The starting design is a helical minibinder of 84 residues, and its target is a DUF2283 domain-containing protein from Methanolobus, possibly just one domain of it.

Target sequence: MSERRIKREAASDYDVQNDSFFAYSKDVKYKSSIDIDGIILDIGEDNSIMGIEILDASKKFGISKYDVQHYKKLNVQMDISPKVIDLKMTMRVGKRNAEVLREAAASALNIMNLPVGSDSLAVGM

Starting design: NEEEEELEELYEEVAEEFKEQMNEAAKNKDVERLEELKEKFGEVIEKILEKIKKLGSDDNYDLLRMLALRLKRLFDRAIERVRQ

Co-folded model of the target and the binder:
Amino acid sequence: MSERRIKREAASDYDVQNDSFFAYSKDVKYKSSIDIDGIILDIGEDNSIMGIEILDASKKFGISKYDVQHYKKLNVQMDISPKVIDLKMTMRVGKRNAEVLREAAASALNIMNLPVGSDSLAVGM
Amino acid sequence: NEEEEELEELYEEVAEEFKEQMNEAAKNKDVERLEELKEKFGEVIEKILEKIKKLGSDDNYDLLRMLALRLKRLFDRAIERVRQ
């Protein structure tokens, strides 16, 4: 059992047909959702990441749908400043006998005036 | 709570059925059917979620509501793709 570093259990679901990767935390109360260039953040009442849906995931990470389906780990970092919300996503996938790291990022204006802060979500190994 | 578990299983069966019908309608490029399915999904799933809320914890309700919103987004994406 993890030492509850984030105190959240996280899971994922990949819809291969629609190329939609969804990751979520089970113990967060939902507040709202933000669409950042085809990456949807589900924000909890404590302004943490409750869920993230990455539309066109294979294209955004530049890998095959097979690689997304068999990913090893996803890390999502969200940084909120007064004017901007920044996302950095890192997916680790296996390639033959090695692991490869792929990154995707997105930014949007902080139109909802979410308070300054940061959070991260990790799913996988 | 066995009643809550039965409602959660019903939720999953309903969501899976609508997702399968969504994928079929999208394959057939049937925008009218996609819009109909989205509307019906919203009506049916909301009723199930209200029952779960009355019987279960707020945490289960919030999670299942978020997953329903995700499926509604998939409907919107399918409609958008067909209309292009």
């Amino acid at each position: 059992m993890s030492e509850r570093r984030i105190k959240r259990e996280a899971a994922s679901d990949y819809d291969v047909q629609n190329d939609s990767f969804f990751a979520y935390s089970k113990d967060v109360k939902y507040k709202s959702s933000i669409d950042i260039d085809g990456i949807i953040l589900d924000i909890g009442e404590d302004n943490s990441i409750m869920g993230i849906e990455i539309l066109d995931a294979s294209k955004k990470f530049g890998i095959s749908k097979y690689d997304v389906q068999h990913y090893k780990k996803l890390n999502v970092q969200m940084d909120i400043s007064p004017k901007v919300i920044d996302l950095k996503m890192t997916m680790r996938v296996g390639k033959r006998n090695a692991e490869v790291l792929r990154e995707a990022a997105a930014s949007a204006l902080n139109i909802m005036n979410l308070p300054v802060g940061s959070d991260s979500l990790a799913v996988g190994m | 709570n066995e009643e809550e578990e039965e409602l959660e299983e019903l939720y999953e069966e309903v969501a899976e059925e609508f997702k399968e019908q969504m994928n079929e309608a999208a394959k057939n490029k049937d925008v009218e059917r996609l819009e109909e399915l989205k509307e019906k999904f919203g009506e049916v799933i909301e009723k199930i979620l209200e029952k779960i809320k009355k019987l279960g914890s707020d945490d289960n309700y919030d999670l299942l509501r978020m997953l329903a919103l995700r499926l509604k987004r998939l409907f919107d994406r399918a409609i958008e793709r067909v209309r292009q």

All structures and binding effects described here come from computation, and none has been measured in a laboratory.

The binder lays helix 3 across the target's strands and nearby loops. Its L63, M66 and L67 cover a patch formed by target F22, Y24 and M50, while R65 and L69 lean on target Y30. Binder R70, R73 and R81 form salt bridges with an acidic stretch comprising target D13, D42, E53 and D56. From helix 1, K19 pairs with target D15, and N23 hydrogen-bonds to target Q17 and N18.

Every substitution is in the binder. Each mutant is built on and compared with the baseline, the best design so far.

## Mutant 1: D62N+L74K

Could you say whether D62N+L74K is predicted to favour binding?

Result: No, it is unfavourable. In the baseline, D62 rests against target K29, and L74 grazes target D15, N18, S20 and E53. The mutant has no reliable pose, so its contacts cannot explain the loss, and neither substitution can be singled out.

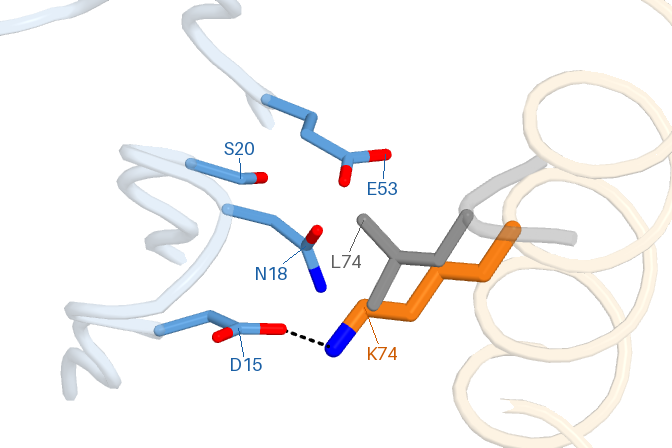
L74K beside target D15, N18, S20 and E53, with the old side chain gray, the new one orange and target residues blue. Only one of the repeated predictions is pictured each time, with dashes for its possible hydrogen bonds; the text counts only contacts that most of the models share.

## Mutant 2: L71R

Is L71R a predicted gain, loss or neutral change for binding?

Result: Neutral. Neither leucine nor arginine keeps in contact with the target from this helix 3 position, which probably explains why the added charge matters so little. The baseline stays.

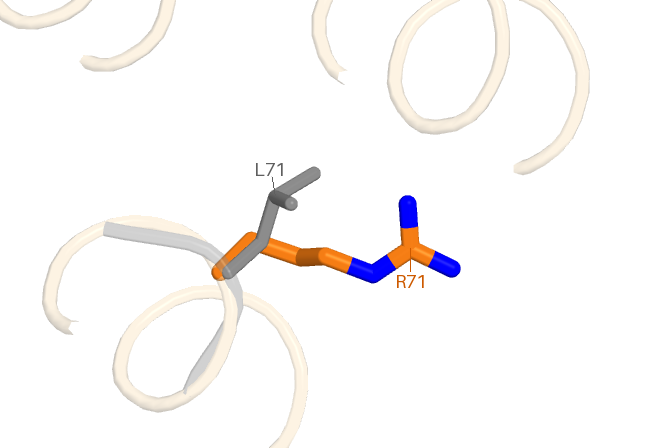
L71R, with no target residue near enough to draw.

## Mutant 3: R70E

Does R70E enhance predicted affinity over the baseline?

Result: No, it is greatly diminished. R70 forms salt bridges with target D13 and E53, hydrogen-bonds to the backbone of target S20 and lies against target F22. Glutamate would bring negative charge between those carboxylates, so repulsion is a likely cause, although the mutant cannot be placed with confidence.

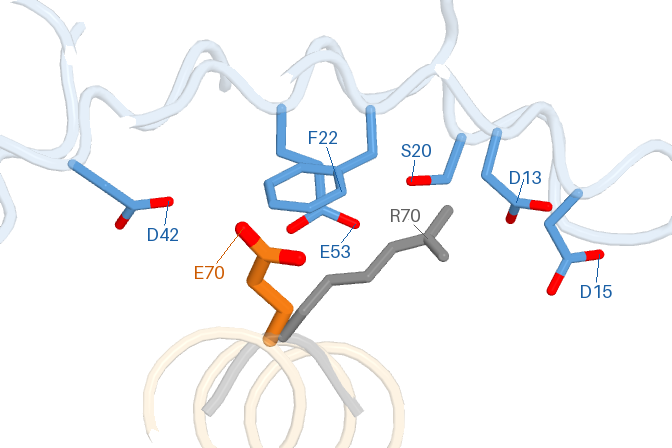
R70E laid onto the earlier design's pose, near target D13, S20, F22 and E53.

## Mutant 4: K19P+R70L

True or false: K19P+R70L is expected to outperform the baseline in binding.

Result: False, it underperforms by far, and no dependable pose emerges. The substitutions remove the charges that pair K19 with target D15 and R70 with target D13 and E53. Proline may also distort helix 1. Either change could be responsible.

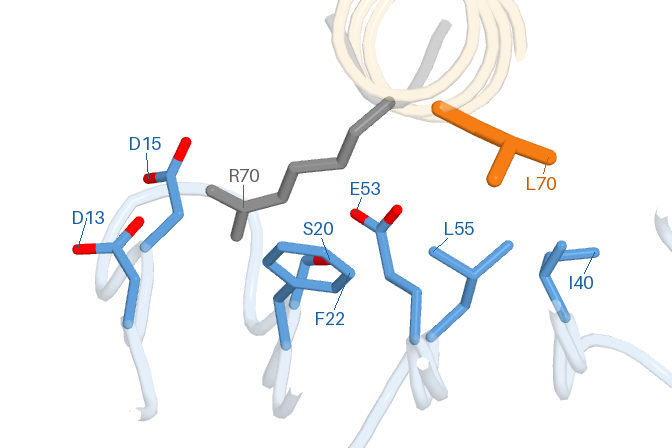
R70L among target D13, D15, S20, F22 and E53.

## Mutant 5: R73Y

Would you expect R73Y to be favourable for binding?

Result: No, it is predicted to be very unfavourable. R73, in helix 3, lies against target I40 and forms salt bridges with target D42 and E53. The new pose is uncertain, but a neutral ring presumably cannot replace a positive group between these acids.

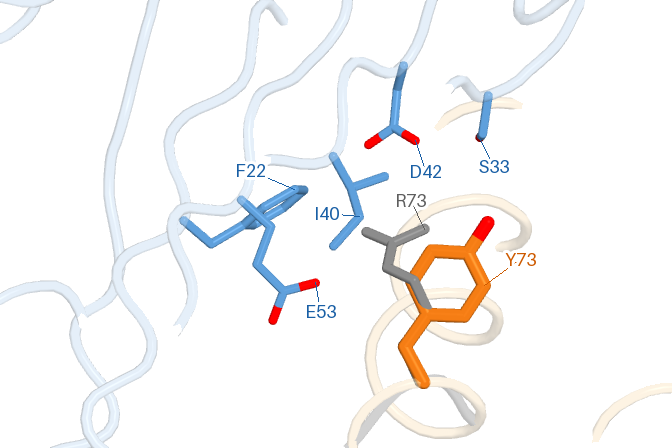
R73Y laid onto the earlier design's pose, near target I40, D42 and E53.

## Mutant 6: E4A+R65T

Label E4A+R65T as a gain, loss or neutral for predicted binding.

Result: Gain. Position 4, in helix 1, has no lasting target contact before or after. Threonine at 65 gives up arginine's contact with target Y30, and binder D62 now meets that ring instead. The contacts do not clearly explain the gain, and the credit belongs to the pair. Both substitutions enter the baseline.

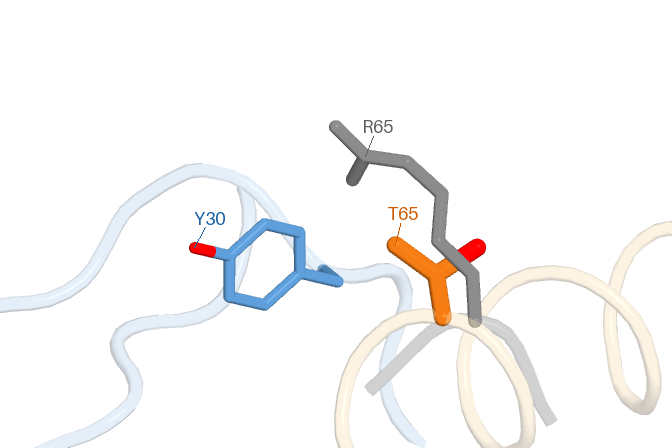
R65T beside target Y30.

## Mutant 7: A26L

Does A26L show higher predicted affinity than the baseline?

Result: No, it is diminished. Alanine at this helix 1 position makes no sustained target contact, and leucine only brushes target N18. The larger side chain finds little to rest on in this design, though that alone does not explain a loss.

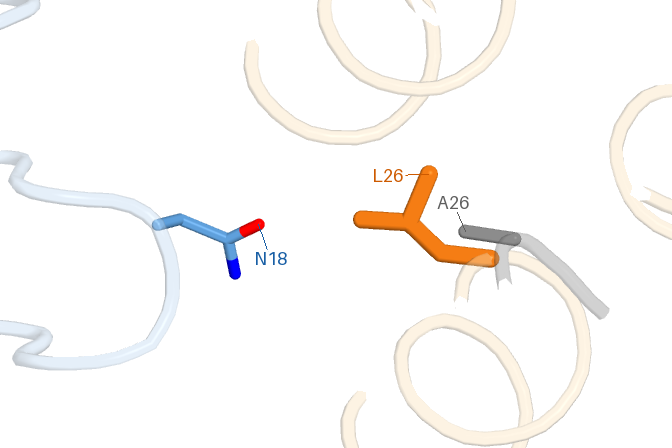
A26L beside target N18.

## Mutant 8: L63F+R70Y

True or false: L63F+R70Y is predicted to bind better than the baseline.

Result: False, it falls far behind. F63 keeps leucine's contact with target Y24 and adds target K26. Y70 stays against target F22 and E53 and hydrogen-bonds to target D13, but arginine's salt bridges and bonds to target S20 disappear. Binder K19 switches from target D15 to D13, and N23 loses its bond to target N18. Given R70E, the missing positive charge is the likelier cause, but L63F is not tested alone.

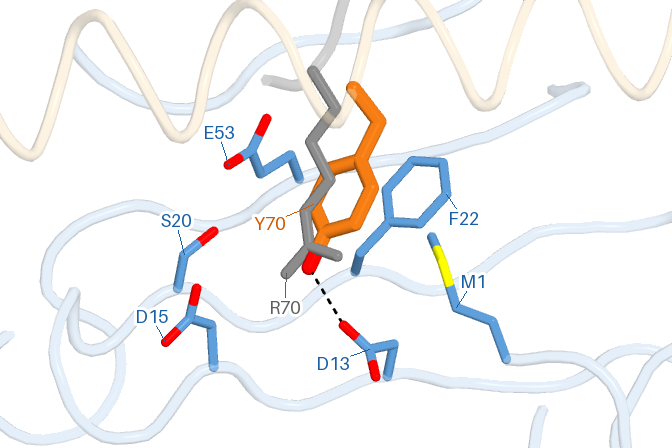
R70Y among target D13, S20, F22 and E53.

## Mutant 9: R70H

Could you say whether R70H is a favourable change in the predictions?

Result: No, it is strongly unfavourable. Histidine still touches target F22 and hydrogen-bonds to target E53, but the salt bridges and the bonds to target S20 are gone. Binder D62 also leaves target Y30. Shorter and mostly uncharged, histidine seems unable to span target D13 and E53 as arginine does.

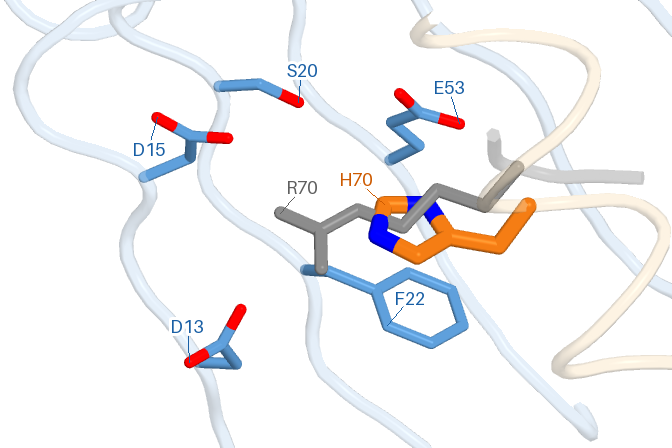
R70H among target D13, S20, F22 and E53.

## Mutant 10: K19P+R70K

Does K19P+R70K count as a gain, loss or neutral for computed binding?

Result: A large loss, with no trustworthy pose. Lysine keeps the charge at 70 but lacks arginine's broad, flat hydrogen-bonding group. Proline removes the side chain that pairs with target D15 and may disrupt helix 1, so this mutant cannot tell us whether lysine alone would serve.

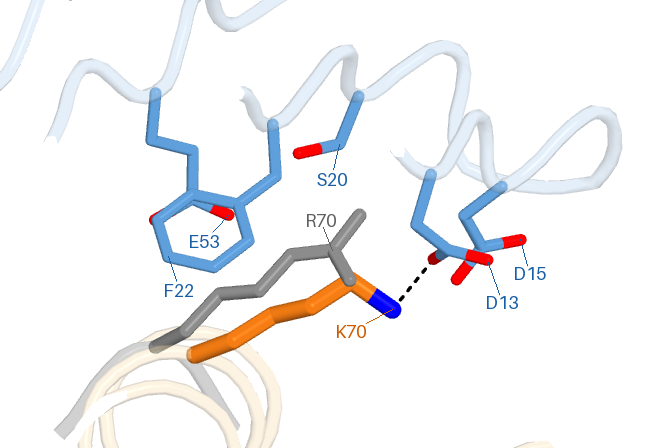
R70K among target D13, S20, F22 and E53.

## Mutant 11: L74Y

Is affinity predicted to rise with L74Y?

Result: No, it falls. Where leucine only skims the target, tyrosine presses against target D15 and S20, while binder N23 loses its hydrogen bond to target N18. A bulky ring may crowd this polar edge, so extra contact need not help.

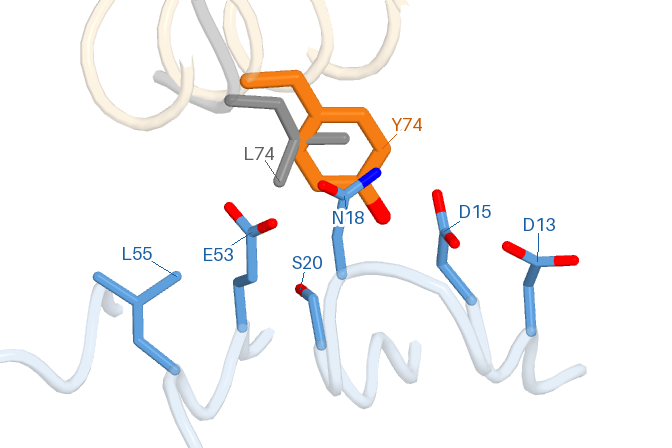
L74Y near target D15, N18, S20 and E53.

## Mutant 12: K19Q

True or false: K19Q should beat the baseline in modelled binding.

Result: False, it underperforms. The salt bridge to target D15 becomes a neutral hydrogen bond. Binder L67 gains contact with target Y24, but N23 and R81 lose their hydrogen bonds to target N18. In this design, the cost may come from the lost charge, those lost bonds, or both.

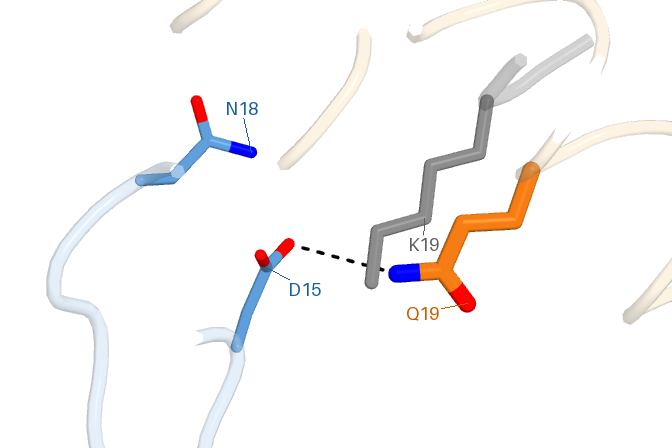
K19Q beside target D15 and N18.

## Mutant 13: M66Y

Would M66Y be a favourable change for predicted binding?

Result: Yes, favourable. Tyrosine keeps methionine's contacts with target F22, Y24, D42 and M50, adds target Y30 and hydrogen-bonds to D42. A ring tipped with a hydroxyl appears well suited to an aromatic patch with an acid at its edge.

Elsewhere, binder K19 gains a salt bridge with target D13, L67 reaches target Y24, and R73 bonds to target S33. Binder N23 loses its bond to target N18, R70 its bond to the target S20 backbone, and D62 its contact with target Y30. M66Y joins the baseline.

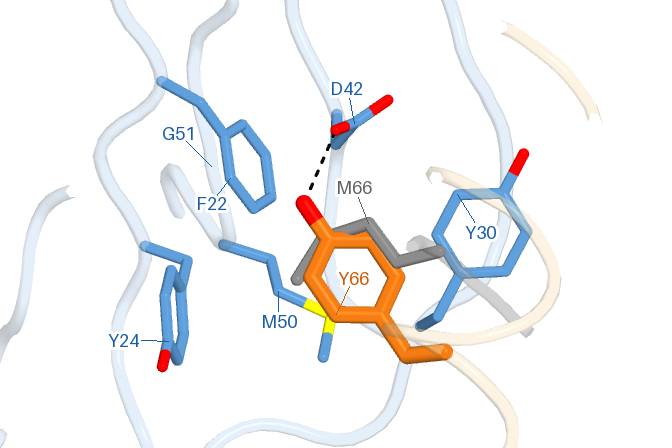
M66Y among target F22, Y24, Y30, D42 and M50.

## Mutant 14: A26L

On the baseline containing Y66, is A26L a predicted gain, loss or neutral change?

Result: Gain. Leucine now rests on target Q17, where alanine has no stable contact. Binder K19 and L74 settle against target D15, and R70 against target E53, although R73 lets go of target S33 and R77 of target E53 and L55.

This substitution loses in mutant 7, and the two backgrounds differ only by M66Y. Tyrosine may shift the binder enough to give leucine a useful surface. A26L is carried forward.

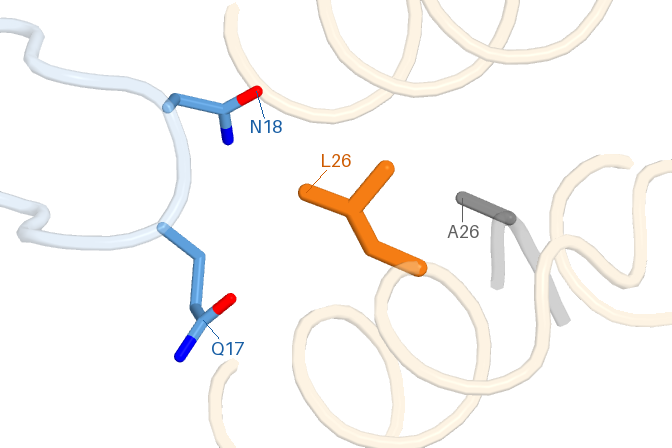
A26L beside target Q17 and N18.

## Mutant 15: D62N+R70H

Does D62N+R70H improve on the baseline's predicted affinity?

Result: No, it is diminished. N62 stays against target K29. H70 touches target F22 and hydrogen-bonds to target E53, but loses target D13 and the salt bridges, while binder R73 regains its bond to target S33. Since R70H also loses on its own, it is the likelier cause.

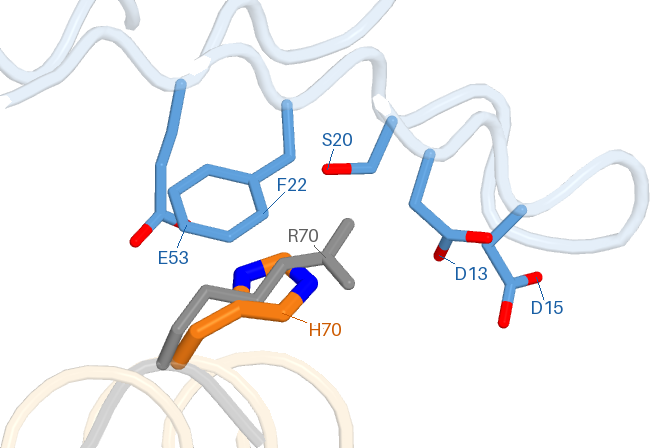
R70H near target D13, F22 and E53.

## Mutant 16: N1S+D59K

True or false: N1S+D59K is predicted to outperform the baseline.

Result: False, the two roughly tie. The binder's first residue stays clear of the target, and K59 in helix 3 only just reaches target D27, which aspartate does not contact. Both positions seem too peripheral to matter much. The baseline is unchanged.

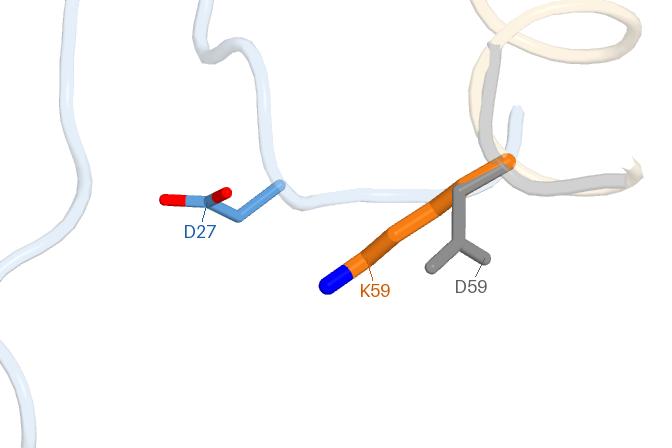
D59K beside target D27.

## Mutant 17: A78V

Could you say whether A78V is expected to help binding?

Result: No, it is predicted to do considerable harm. Both side chains make only glancing contact with target N18. However, binder L74 moves from target D15 to N18, R77 trades target D56 for E53, and R73 bonds to target S33. Branched valine suits helices less well than alanine and may unsettle this end of helix 3, but the contacts hardly explain so large a loss.

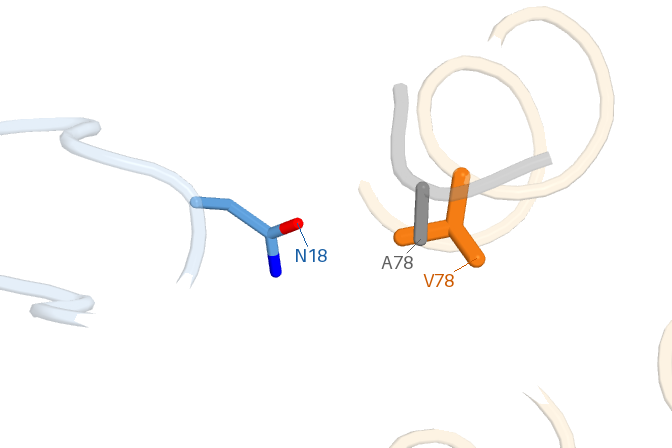
A78V beside target N18.

## Mutant 18: L26R+Y66M

Label L26R+Y66M as a gain, loss or neutral for computed binding.

Result: A large loss. R26 stays against target Q17 and adds hydrogen bonds to it and to target N18, and binder R70 regains its bond to the target S20 backbone. Methionine at 66, however, gives up target Y30 and the hydrogen bond to target D42. Undoing M66Y plausibly accounts for part of the loss, while the share of L26R is unknown.

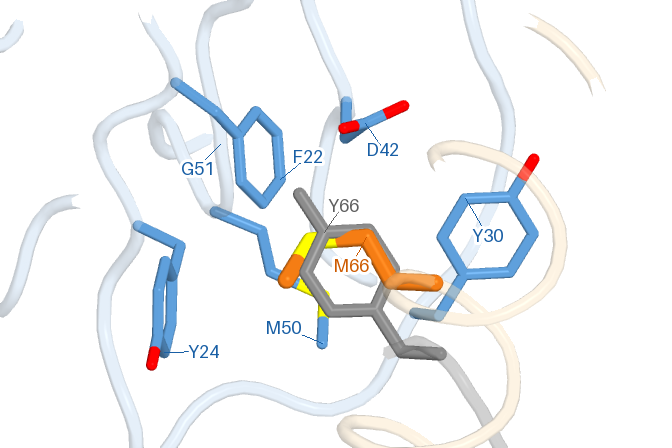
Y66M among target F22, Y24, Y30, D42 and M50.

## Mutant 19: K19Q+D62N

Does K19Q+D62N have greater predicted affinity than the baseline?

Result: No, it is comparable. Q19 replaces lysine's salt bridge to target D13 with hydrogen bonds to target D13 and D15. N62 loosens its contact with target K29, which now pairs with binder D59, and binder L74 gains target N18. These new contacts may offset the lost charge, unlike in mutant 12, though both the background and the accompanying substitution differ. The baseline stays.

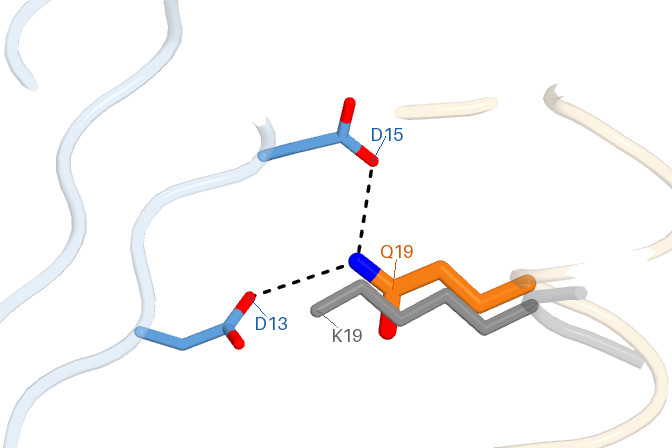
K19Q beside target D13 and D15.

## What this target wants

The best design is mutant 14, which carries E4A+A26L+R65T+M66Y. It has a confidently modelled interface and is predicted to bind far better than the starting design.

Final design: NEEAEELEELYEEVAEEFKEQMNEALKNKDVERLEELKEKFGEVIEKILEKIKKLGSDDNYDLLTYLALRLKRLFDRAIERVRQ

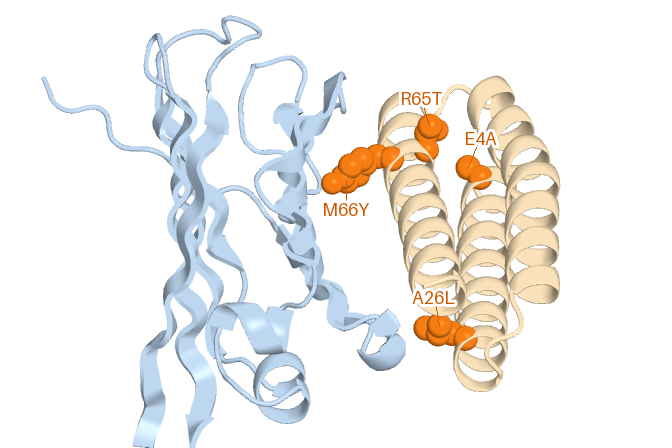
The final complex, with the target pale blue, the binder pale orange and the side chains that differ from the start as orange spheres.

The predictions favour a helix 3 that serves both an acidic and an aromatic surface. They favour arginine at binder position 70, between target D13 and E53, and at 73, between target D42 and E53. Every mutant replacing either one loses, although lysine at 70 is tested only alongside a proline. Binder R77 extends the charge pairing to target D56.

At binder position 66 they favour tyrosine, which fits among target F22, Y24, Y30 and M50 and bonds to target D42. Binder L63, L67 and L69 supply hydrophobic contact around it. In helix 1, leucine at 26 helps once Y66 is present, and N23 bonds to target D15. Lysine at 19 is the safer choice, though glutamine is tolerated alongside D62N in the final background.

The predictions argue against acidic or neutral replacements for R70, tyrosine at 73 or 74, and even the small step from alanine to valine at 78. Proline at 19 appears only in mutants that lose heavily. Binder positions 1, 59 and 71 accept the changes tried with little predicted effect.